# Designing a minibinder against a Rieske domain

An arginine stands out at this site, projecting from a strand beside a patch of methionine and leucine side chains and offering both a positive charge and a long stem to pack against. The target is a Rieske 2Fe-2S domain-containing protein from Alphaproteobacteria, and the binder has 87 residues. All structures and binding effects here are computed, and none is measured.

Target sequence: MLPIPSIAVGRSAVVDVDGTQILLCRTAAGLHATRGTCPHQNKSLEGARVRGVLVMCPWHGAMFDLDTGTSRSPQLTDRPLRIYRCVEQDGEVMIDLD

Starting binder: REEELEEARRELKAQLDFVDDDEFRFFLEILRRMVEDPEATREQAQAAISNMVEFVRADSPDVSEAELEKLRRLLEEYLRFAEELDQ

Structure prediction before any mutation:
């Protein structure tokens, strides 16, 4: 379990899990974990915004579905965003990197 | 030049009431980064604008298509202005 910063609905934070950069995105449905870099140009997703099930990269606006990882921005990238399973409890998170 | 971009942002934001100030800044910074990126194309910037409209649509059931088209126009206006200043 990893302590995490407070994240409001619609917001995100990057955390380091055993040397892996992970983006945590808060939706109304809960917390989602993704790789911490955008597949488009491998830039950090720090500062990404979240609406509904969508996350938007702050660099070129590549957009991904948080449930499936599917790119919603085929003109920018067709590479999916890796989604990790996570469980949140009491301000901590367990992330399954497998 | 930064003052001109900030003034444009304020004037355009004054015409929107369904995207808050922080989110509008987030959208406009993306467009600025694309203008400054020599490898980014105009087609990609237009796609980013379309993504921003879809992003708002996904979580705003009370915003009409006409209002979403207004958002698109304002983002395109900012893009043109930023491109002109970058020359």

That arginine is Arg51. The binder's helices 2 and 3 cover it, the neighboring Leu54, Met56 and Met63, and loops bearing His60 and Leu76. Mutations are always in the binder, while three-letter names denote target residues unless marked as the binder's.

Each trial is compared with the current lead, initially the starting binder, and its mutations carry forward only if it improves on that lead. Because mutations come in groups, explanations are inferences.

## The strand face and the Pro58 loop

Trial 1 changes arginine 33 to glutamate, glutamate 43 to glutamine and phenylalanine 55 to tryptophan. The arginine hydrogen-bonds to the Pro58 backbone and rests on Trp59, the glutamate grazes Gln75, and the phenylalanine covers Arg49 to Arg51, Leu54 to Met56, and Met63. The design is predicted to bind worse. Tryptophan keeps most of that footprint, but position 33 loses its hydrogen bond, as does the backbone of binder Val56 with Arg51. The larger ring may unsettle helix 3.

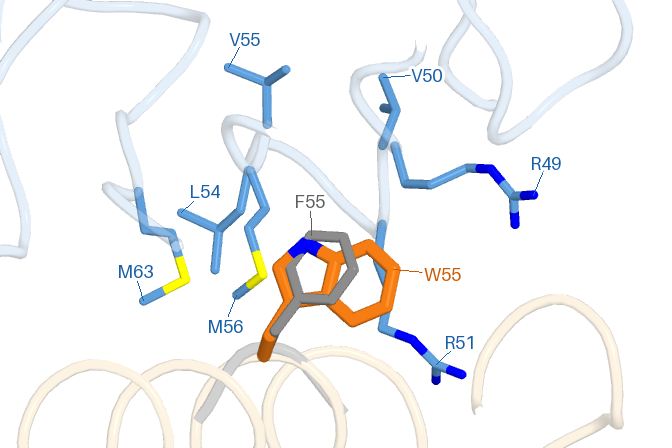
Phenylalanine 55 to tryptophan near Arg51, Met56 and Met63, with the old side chain gray, the new one orange and target residues blue. Only one of the repeated predictions is pictured each time, with dashes for its possible hydrogen bonds; the description keeps to bonds found in a majority of the models.

Trial 2 changes phenylalanine 26 to lysine and alanine 47 to leucine. The ring on helix 2 lies against Ala48, Arg49, Met56 and Pro58, and the alanine touches Gln75. Predicted affinity is about the same. Lysine hydrogen-bonds to the Gly47 backbone, leucine stays on Gln75, and binder Asp22 gains a salt bridge with Arg49. These polar contacts may offset the lost packing.

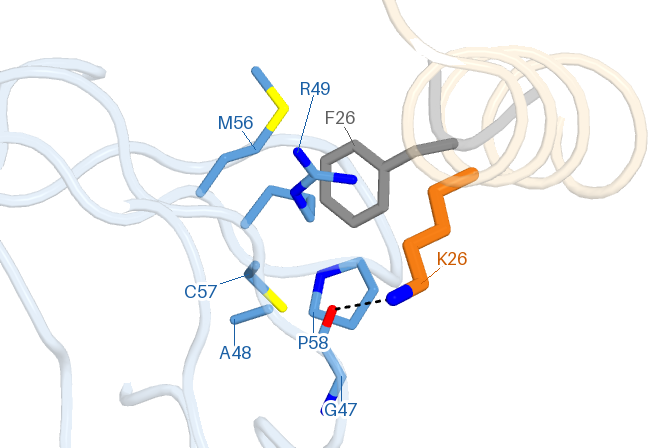
Phenylalanine 26 to lysine beside Gly47, Arg49, Met56 and Pro58.

Trial 3 takes arginine 33 to histidine at the Pro58 loop and phenylalanine 55 to lysine on the strand face. Binding is predicted to be far weaker. Histidine preserves both of the arginine's contacts, whereas lysine touches only Arg51. Trading a broad nonpolar ring for a positive charge among arginines is the likelier cause.

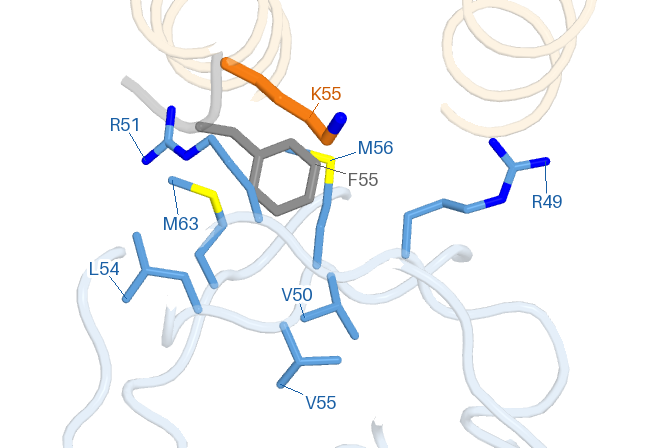
Phenylalanine 55 to lysine near Arg49, Arg51, Met56 and Met63.

Trial 4 combines aspartate 22 to asparagine, aspartate 37 to glutamate and phenylalanine 55 to leucine. The first aspartate skims Arg11 and Arg49, the second hydrogen-bonds to His60, and the ring spans the strands. The combination is computed to be unfavorable. The His60 bond survives, but leucine reaches only Arg51, Met56 and Met63, suggesting that hydrophobicity without the ring's breadth is insufficient.

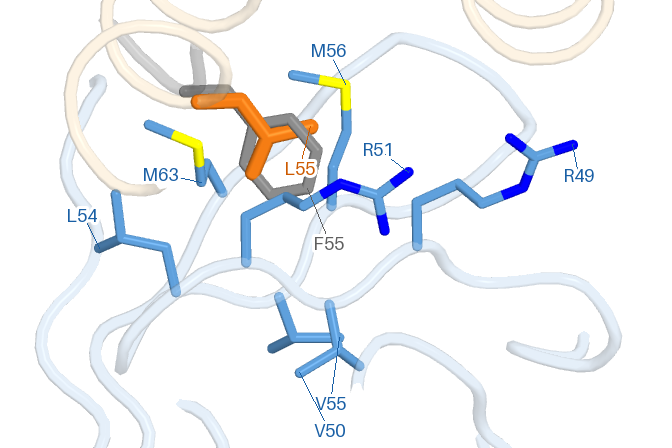
Phenylalanine 55 to leucine near Arg51, Leu54, Met56 and Met63.

## The rim of the site

Trial 5 changes glutamate 23 to aspartate and glutamine 44 to tyrosine. The glutamate forms a salt bridge with Arg51, and the glutamine packs against Leu76. Predicted affinity is lower. Aspartate keeps the bridge and tyrosine adds His40, yet binder Val56 loses its backbone bond to Arg51. The shorter acid may hold that arginine differently, though the contacts do not settle the cause.

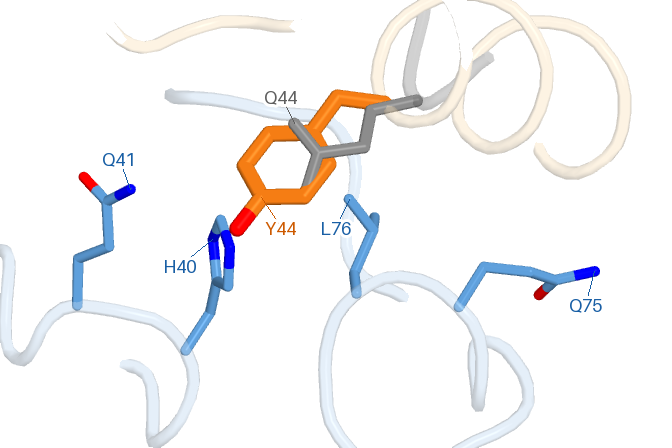
Glutamine 44 to tyrosine near His40, Gln75 and Leu76.

Trial 6 changes aspartate 22 to tyrosine, phenylalanine 26 to tyrosine and arginine 33 to tryptophan. These positions lie near Arg49, against Met56 and on the Pro58 loop, respectively. The design is predicted to bind more weakly. The tyrosine at 22 packs on Arg49, the one at 26 adds backbone hydrogen bonds with Arg49 and Met56, and tryptophan meets Trp59 and His60 but drops the Pro58 bond. The contacts, mostly gains, explain the result poorly.

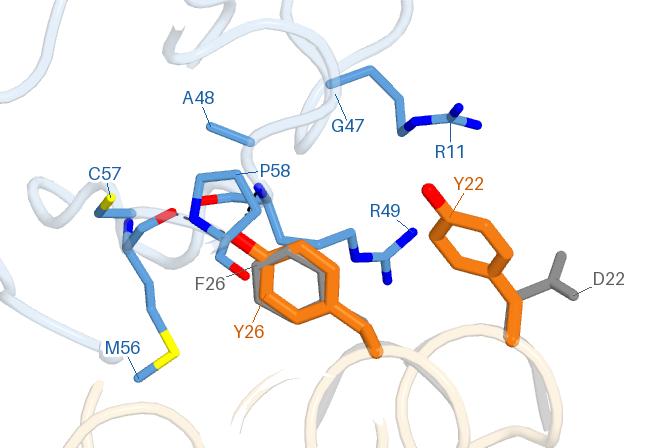
Phenylalanine 26 to tyrosine and aspartate 22 to tyrosine near Arg11, Arg49, Met56 and Pro58.

Trial 7 changes glutamate 43 to isoleucine and glutamate 54 to arginine. The first hardly reaches Gln75, while the second rests on Met63 and pairs with Arg72. The pair is computed to be roughly neutral. Isoleucine makes no lasting contact, and arginine keeps Met63 while hydrogen-bonding to the Arg72 backbone. The salt bridge appears replaceable.

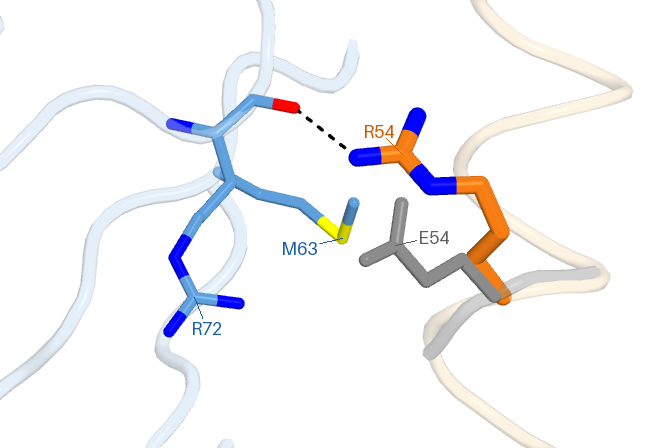
Glutamate 54 to arginine beside Met63 and Arg72.

Trial 8 takes alanine 47 to histidine, against Gln75, and alanine 58 to isoleucine, just within reach of Leu54. Predicted affinity is essentially unchanged. Histidine stays on Gln75, and isoleucine packs against Arg51 and Leu54. There seems to be room for larger side chains at both positions.

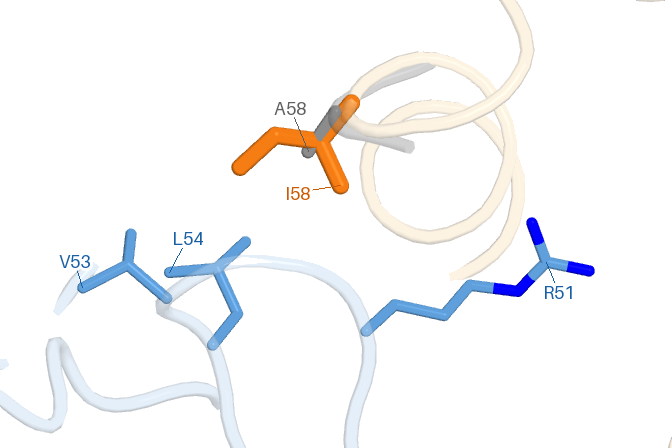
Alanine 58 to isoleucine near Arg51, Val53 and Leu54.

## Around Arg51

Trial 9 changes phenylalanine 18 to methionine, alanine 58 to arginine and aspartate 59 to valine. The phenylalanine brushes Arg51, the alanine brushes Leu54, and the aspartate lies against Arg51. The design is predicted to bind worse. Methionine has no stable contact, the new arginine reaches Leu54 but sits close to Arg72, and valine packs on Arg51 without a complementary charge. Binder Val56 also loses hold of Arg51. Less favorable electrostatics is a plausible reason.

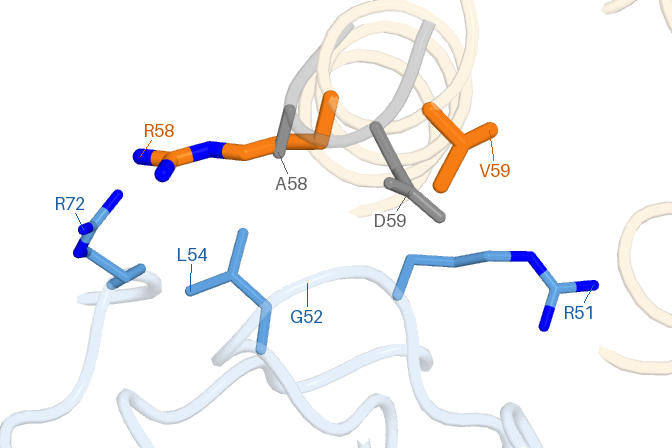
Alanine 58 to arginine and aspartate 59 to valine near Arg51, Leu54 and Arg72.

Trial 10 combines glutamate 23 to glutamine, valine 56 to glutamate and alanine 58 to lysine. The glutamate and valine both engage Arg51, and the alanine is near Leu54. Predicted affinity is lower. Glutamine hydrogen-bonds to Arg49 and Arg51, and the salt bridge moves to position 56, which loses its packing and backbone bond. Lysine approaches Arg72, so repulsion may again contribute.

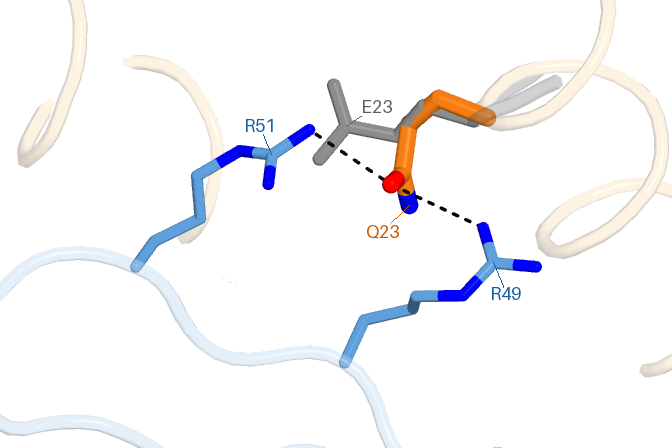
Glutamate 23 to glutamine beside Arg49 and Arg51.

Trial 11 changes phenylalanine 18 to asparagine, glutamate 23 to glutamine and glutamine 44 to arginine. The old residues supply a glancing contact with Arg51, a salt bridge to it and packing on Leu76, respectively. The set is computed to be unfavorable. The asparagine and new glutamine only skim the target, and arginine finds no consistent partner. Losing contacts at both ends of the site probably accounts for this.

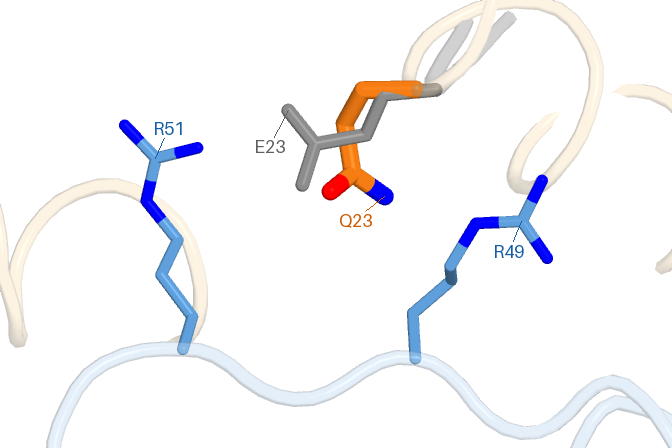
Glutamate 23 to glutamine, shown with Arg49 and Arg51.

## Around Met56

Trial 12 changes glutamine 44 to serine and methionine 52 to phenylalanine, positions that pack against Leu76 and Met56, respectively. Binding is predicted to be weaker. Phenylalanine still meets Met56, but serine scarcely reaches Leu76, and binder Val56 stops packing on Arg51. Either the shortened side chain or the stiffer ring could be responsible.

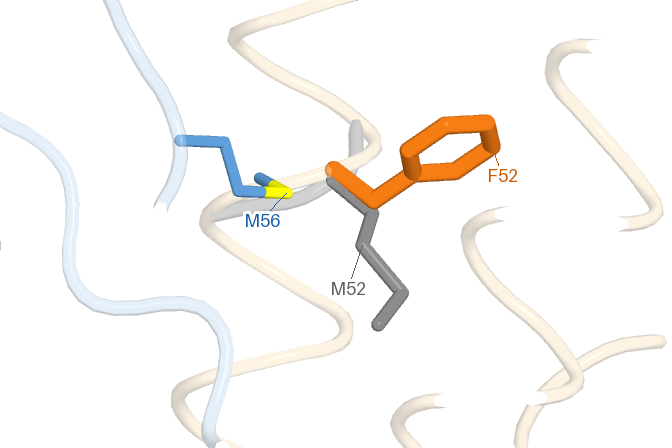
Methionine 52 to phenylalanine beside Met56.

Trial 13 takes phenylalanine 26 to aspartate, on the Met56 and Pro58 patch, and alanine 47 to asparagine, against Gln75. The design is predicted to bind worse. Aspartate pairs with Arg49 and asparagine keeps Gln75, but binder contacts with His60, Leu76 and Met63 are lost. Since the design with lysine at 26 holds level, the missing ring alone is an unlikely explanation, and this wider loosening may matter more.

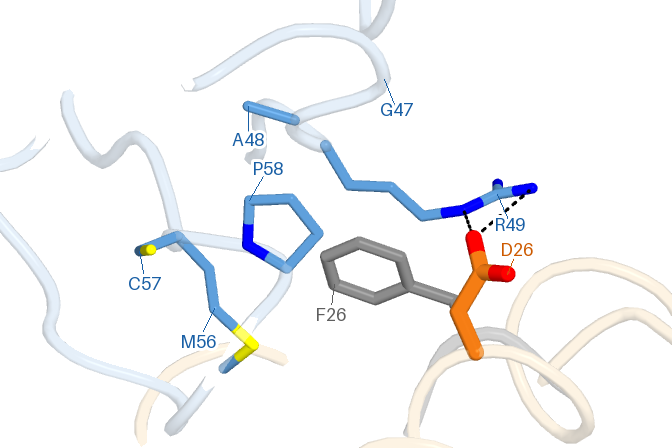
Phenylalanine 26 to aspartate near Arg49, Met56 and Pro58.

Trial 14 changes phenylalanine 27 to methionine, valine 56 to isoleucine and aspartate 59 to isoleucine. The phenylalanine touches Met56, and the other two hold Arg51. Predicted affinity is lower. Only position 59 keeps a steady contact, and binder Ser60 loses its hydrogen bond to Arg51. The cradle around that arginine seems sensitive to shape as well as charge.

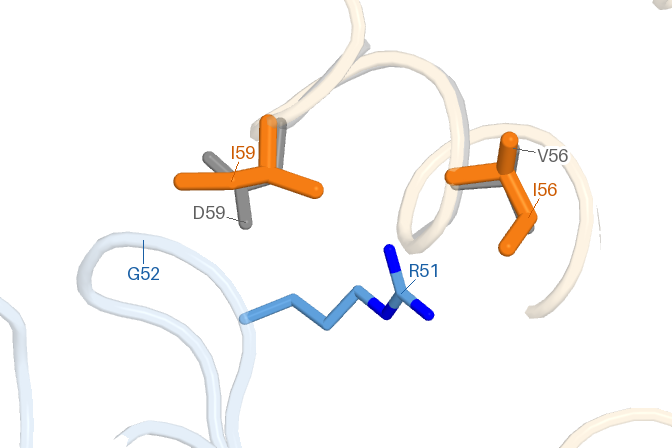
Aspartate 59 to isoleucine and valine 56 to isoleucine near Arg51 and Gly52.

Trial 15 changes phenylalanine 27 to asparagine, isoleucine 30 to phenylalanine and phenylalanine 55 to leucine. All three touch Met56, and the isoleucine also meets Pro58, His60 and Gly61. The design is predicted to bind far worse. The model cannot place the binder reliably, so no new contacts can be read. Reshaping so much of the hydrophobic center probably spoils the fit.

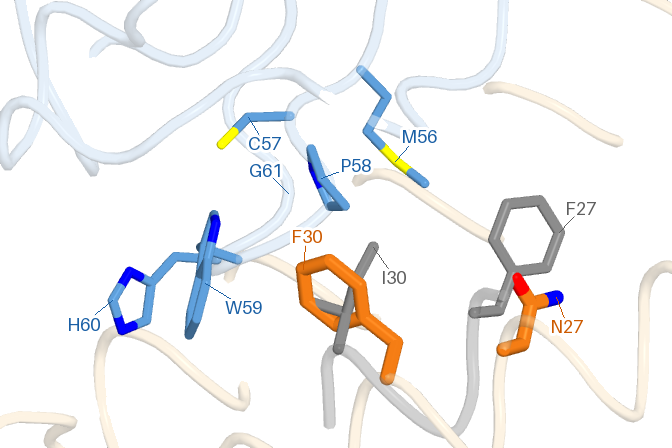
Isoleucine 30 to phenylalanine and phenylalanine 27 to asparagine near Met56, Pro58 and His60.

## His60, Met63 and the Leu76 loop

Trial 16 changes alanine 40 to methionine and alanine 48 to serine. The first, in the loop before helix 3, has no steady contact, and the second only grazes His60. The design is predicted to bind more tightly and becomes the current lead. Methionine packs against His40 and His60, serine hydrogen-bonds to the His60 backbone, and binder Gln44 gains a bond to the Gln75 backbone. The pair seems to engage unused surface, although neither mutation is tested alone.

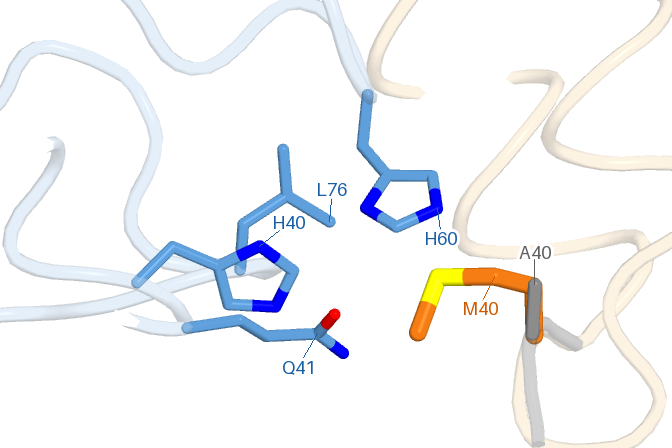
Alanine 40 to methionine near His40, His60 and Leu76.

Trial 17 changes arginine 33 to aspartate, glutamine 44 to leucine and phenylalanine 55 to proline. The first two bond to the backbones of Pro58 and Gln75, and the ring covers the strands. Predicted affinity is far lower, and the binder's placement is too uncertain to assign contacts. Neither aspartate nor leucine can donate the old hydrogen bonds, and proline likely distorts helix 3 besides removing the ring.

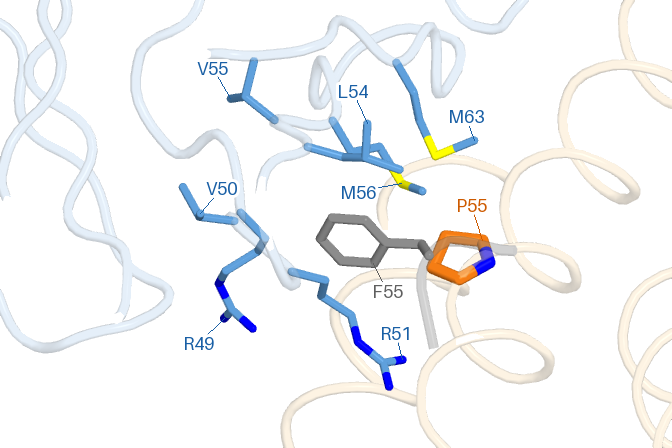
Phenylalanine 55 to proline near Arg51, Met56 and Met63.

Trial 18 changes methionine 34 to alanine, asparagine 51 to leucine and alanine 58 to valine. In the current lead, the methionine touches His60, the asparagine rests on Met63 and hydrogen-bonds to Ser73, and the alanine meets Leu54. The design is predicted to bind better and takes over as the current lead. Alanine largely releases His60, leucine packs on Met63 and Ser73, and valine meets Arg51 and Leu54. Binder Met40 shifts from His40 to Leu76, and binder Asp37 adds a bond to Gln41. Leucine may suit the nonpolar Met63 better, but the credit cannot be divided, and isoleucine makes the same contacts at 58 in a design with no predicted gain.

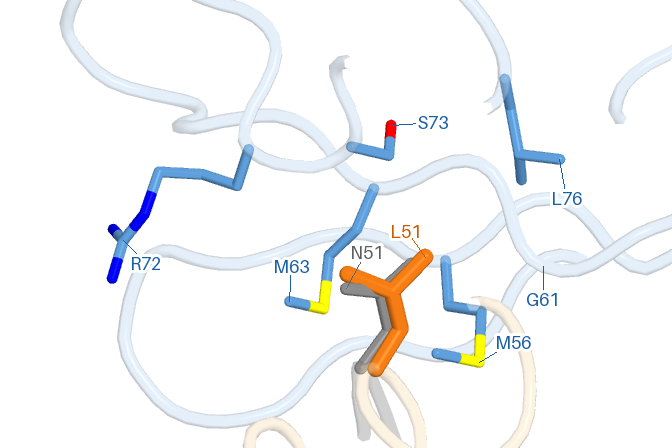
Asparagine 51 to leucine near Gly61, Met63 and Ser73.

## What the target wants

The best design is that of trial 18, which carries the two mutations of trial 16 along with its own three. It is predicted to bind far better than the starting binder, with a confidently modelled interface.

Final binder: REEELEEARRELKAQLDFVDDDEFRFFLEILRRAVEDPEMTREQAQASISLMVEFVRVDSPDVSEAELEKLRRLLEEYLRFAEELDQ

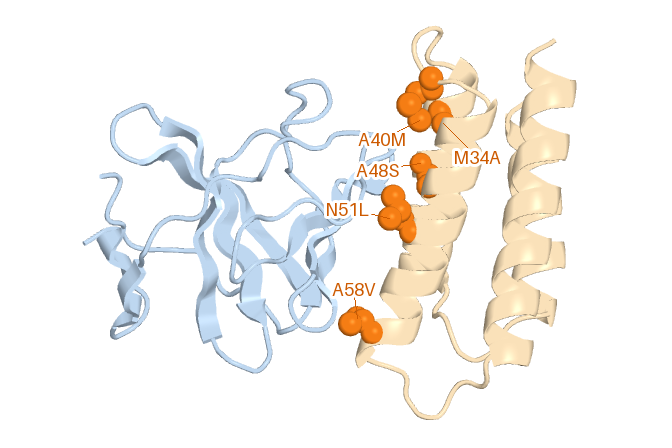
The final complex, with the target pale blue, the binder pale orange and side chains that differ from the start as orange spheres.

The predictions favor a hydrophobic center over Met56 and Met63, formed by binder Phe26, Phe27, Ile30, Met52, Leu51 and Phe55. The evidence is strongest for phenylalanine at 55, since every design replacing it has lower predicted affinity, though always with other mutations present.

Around target Arg51, they favor acids at binder positions 23 and 59, valine at 56 and serine at 60. Position 58 suits a modest nonpolar side chain such as valine. Along the loops, they favor binder Arg33, Asp37, Gln44 and Ser48 for hydrogen bonds, mostly to backbone, and Met40 for packing on target His60 and Leu76. Binder positions 43, 47 and 54 appear more tolerant.

The predictions argue against charge or proline at binder position 55, a positive residue at 58 near target Arg72, and remodelling several partners of target Met56 at once. They also give little reason to trade the established grip on target Arg51 for extra contacts at the rim.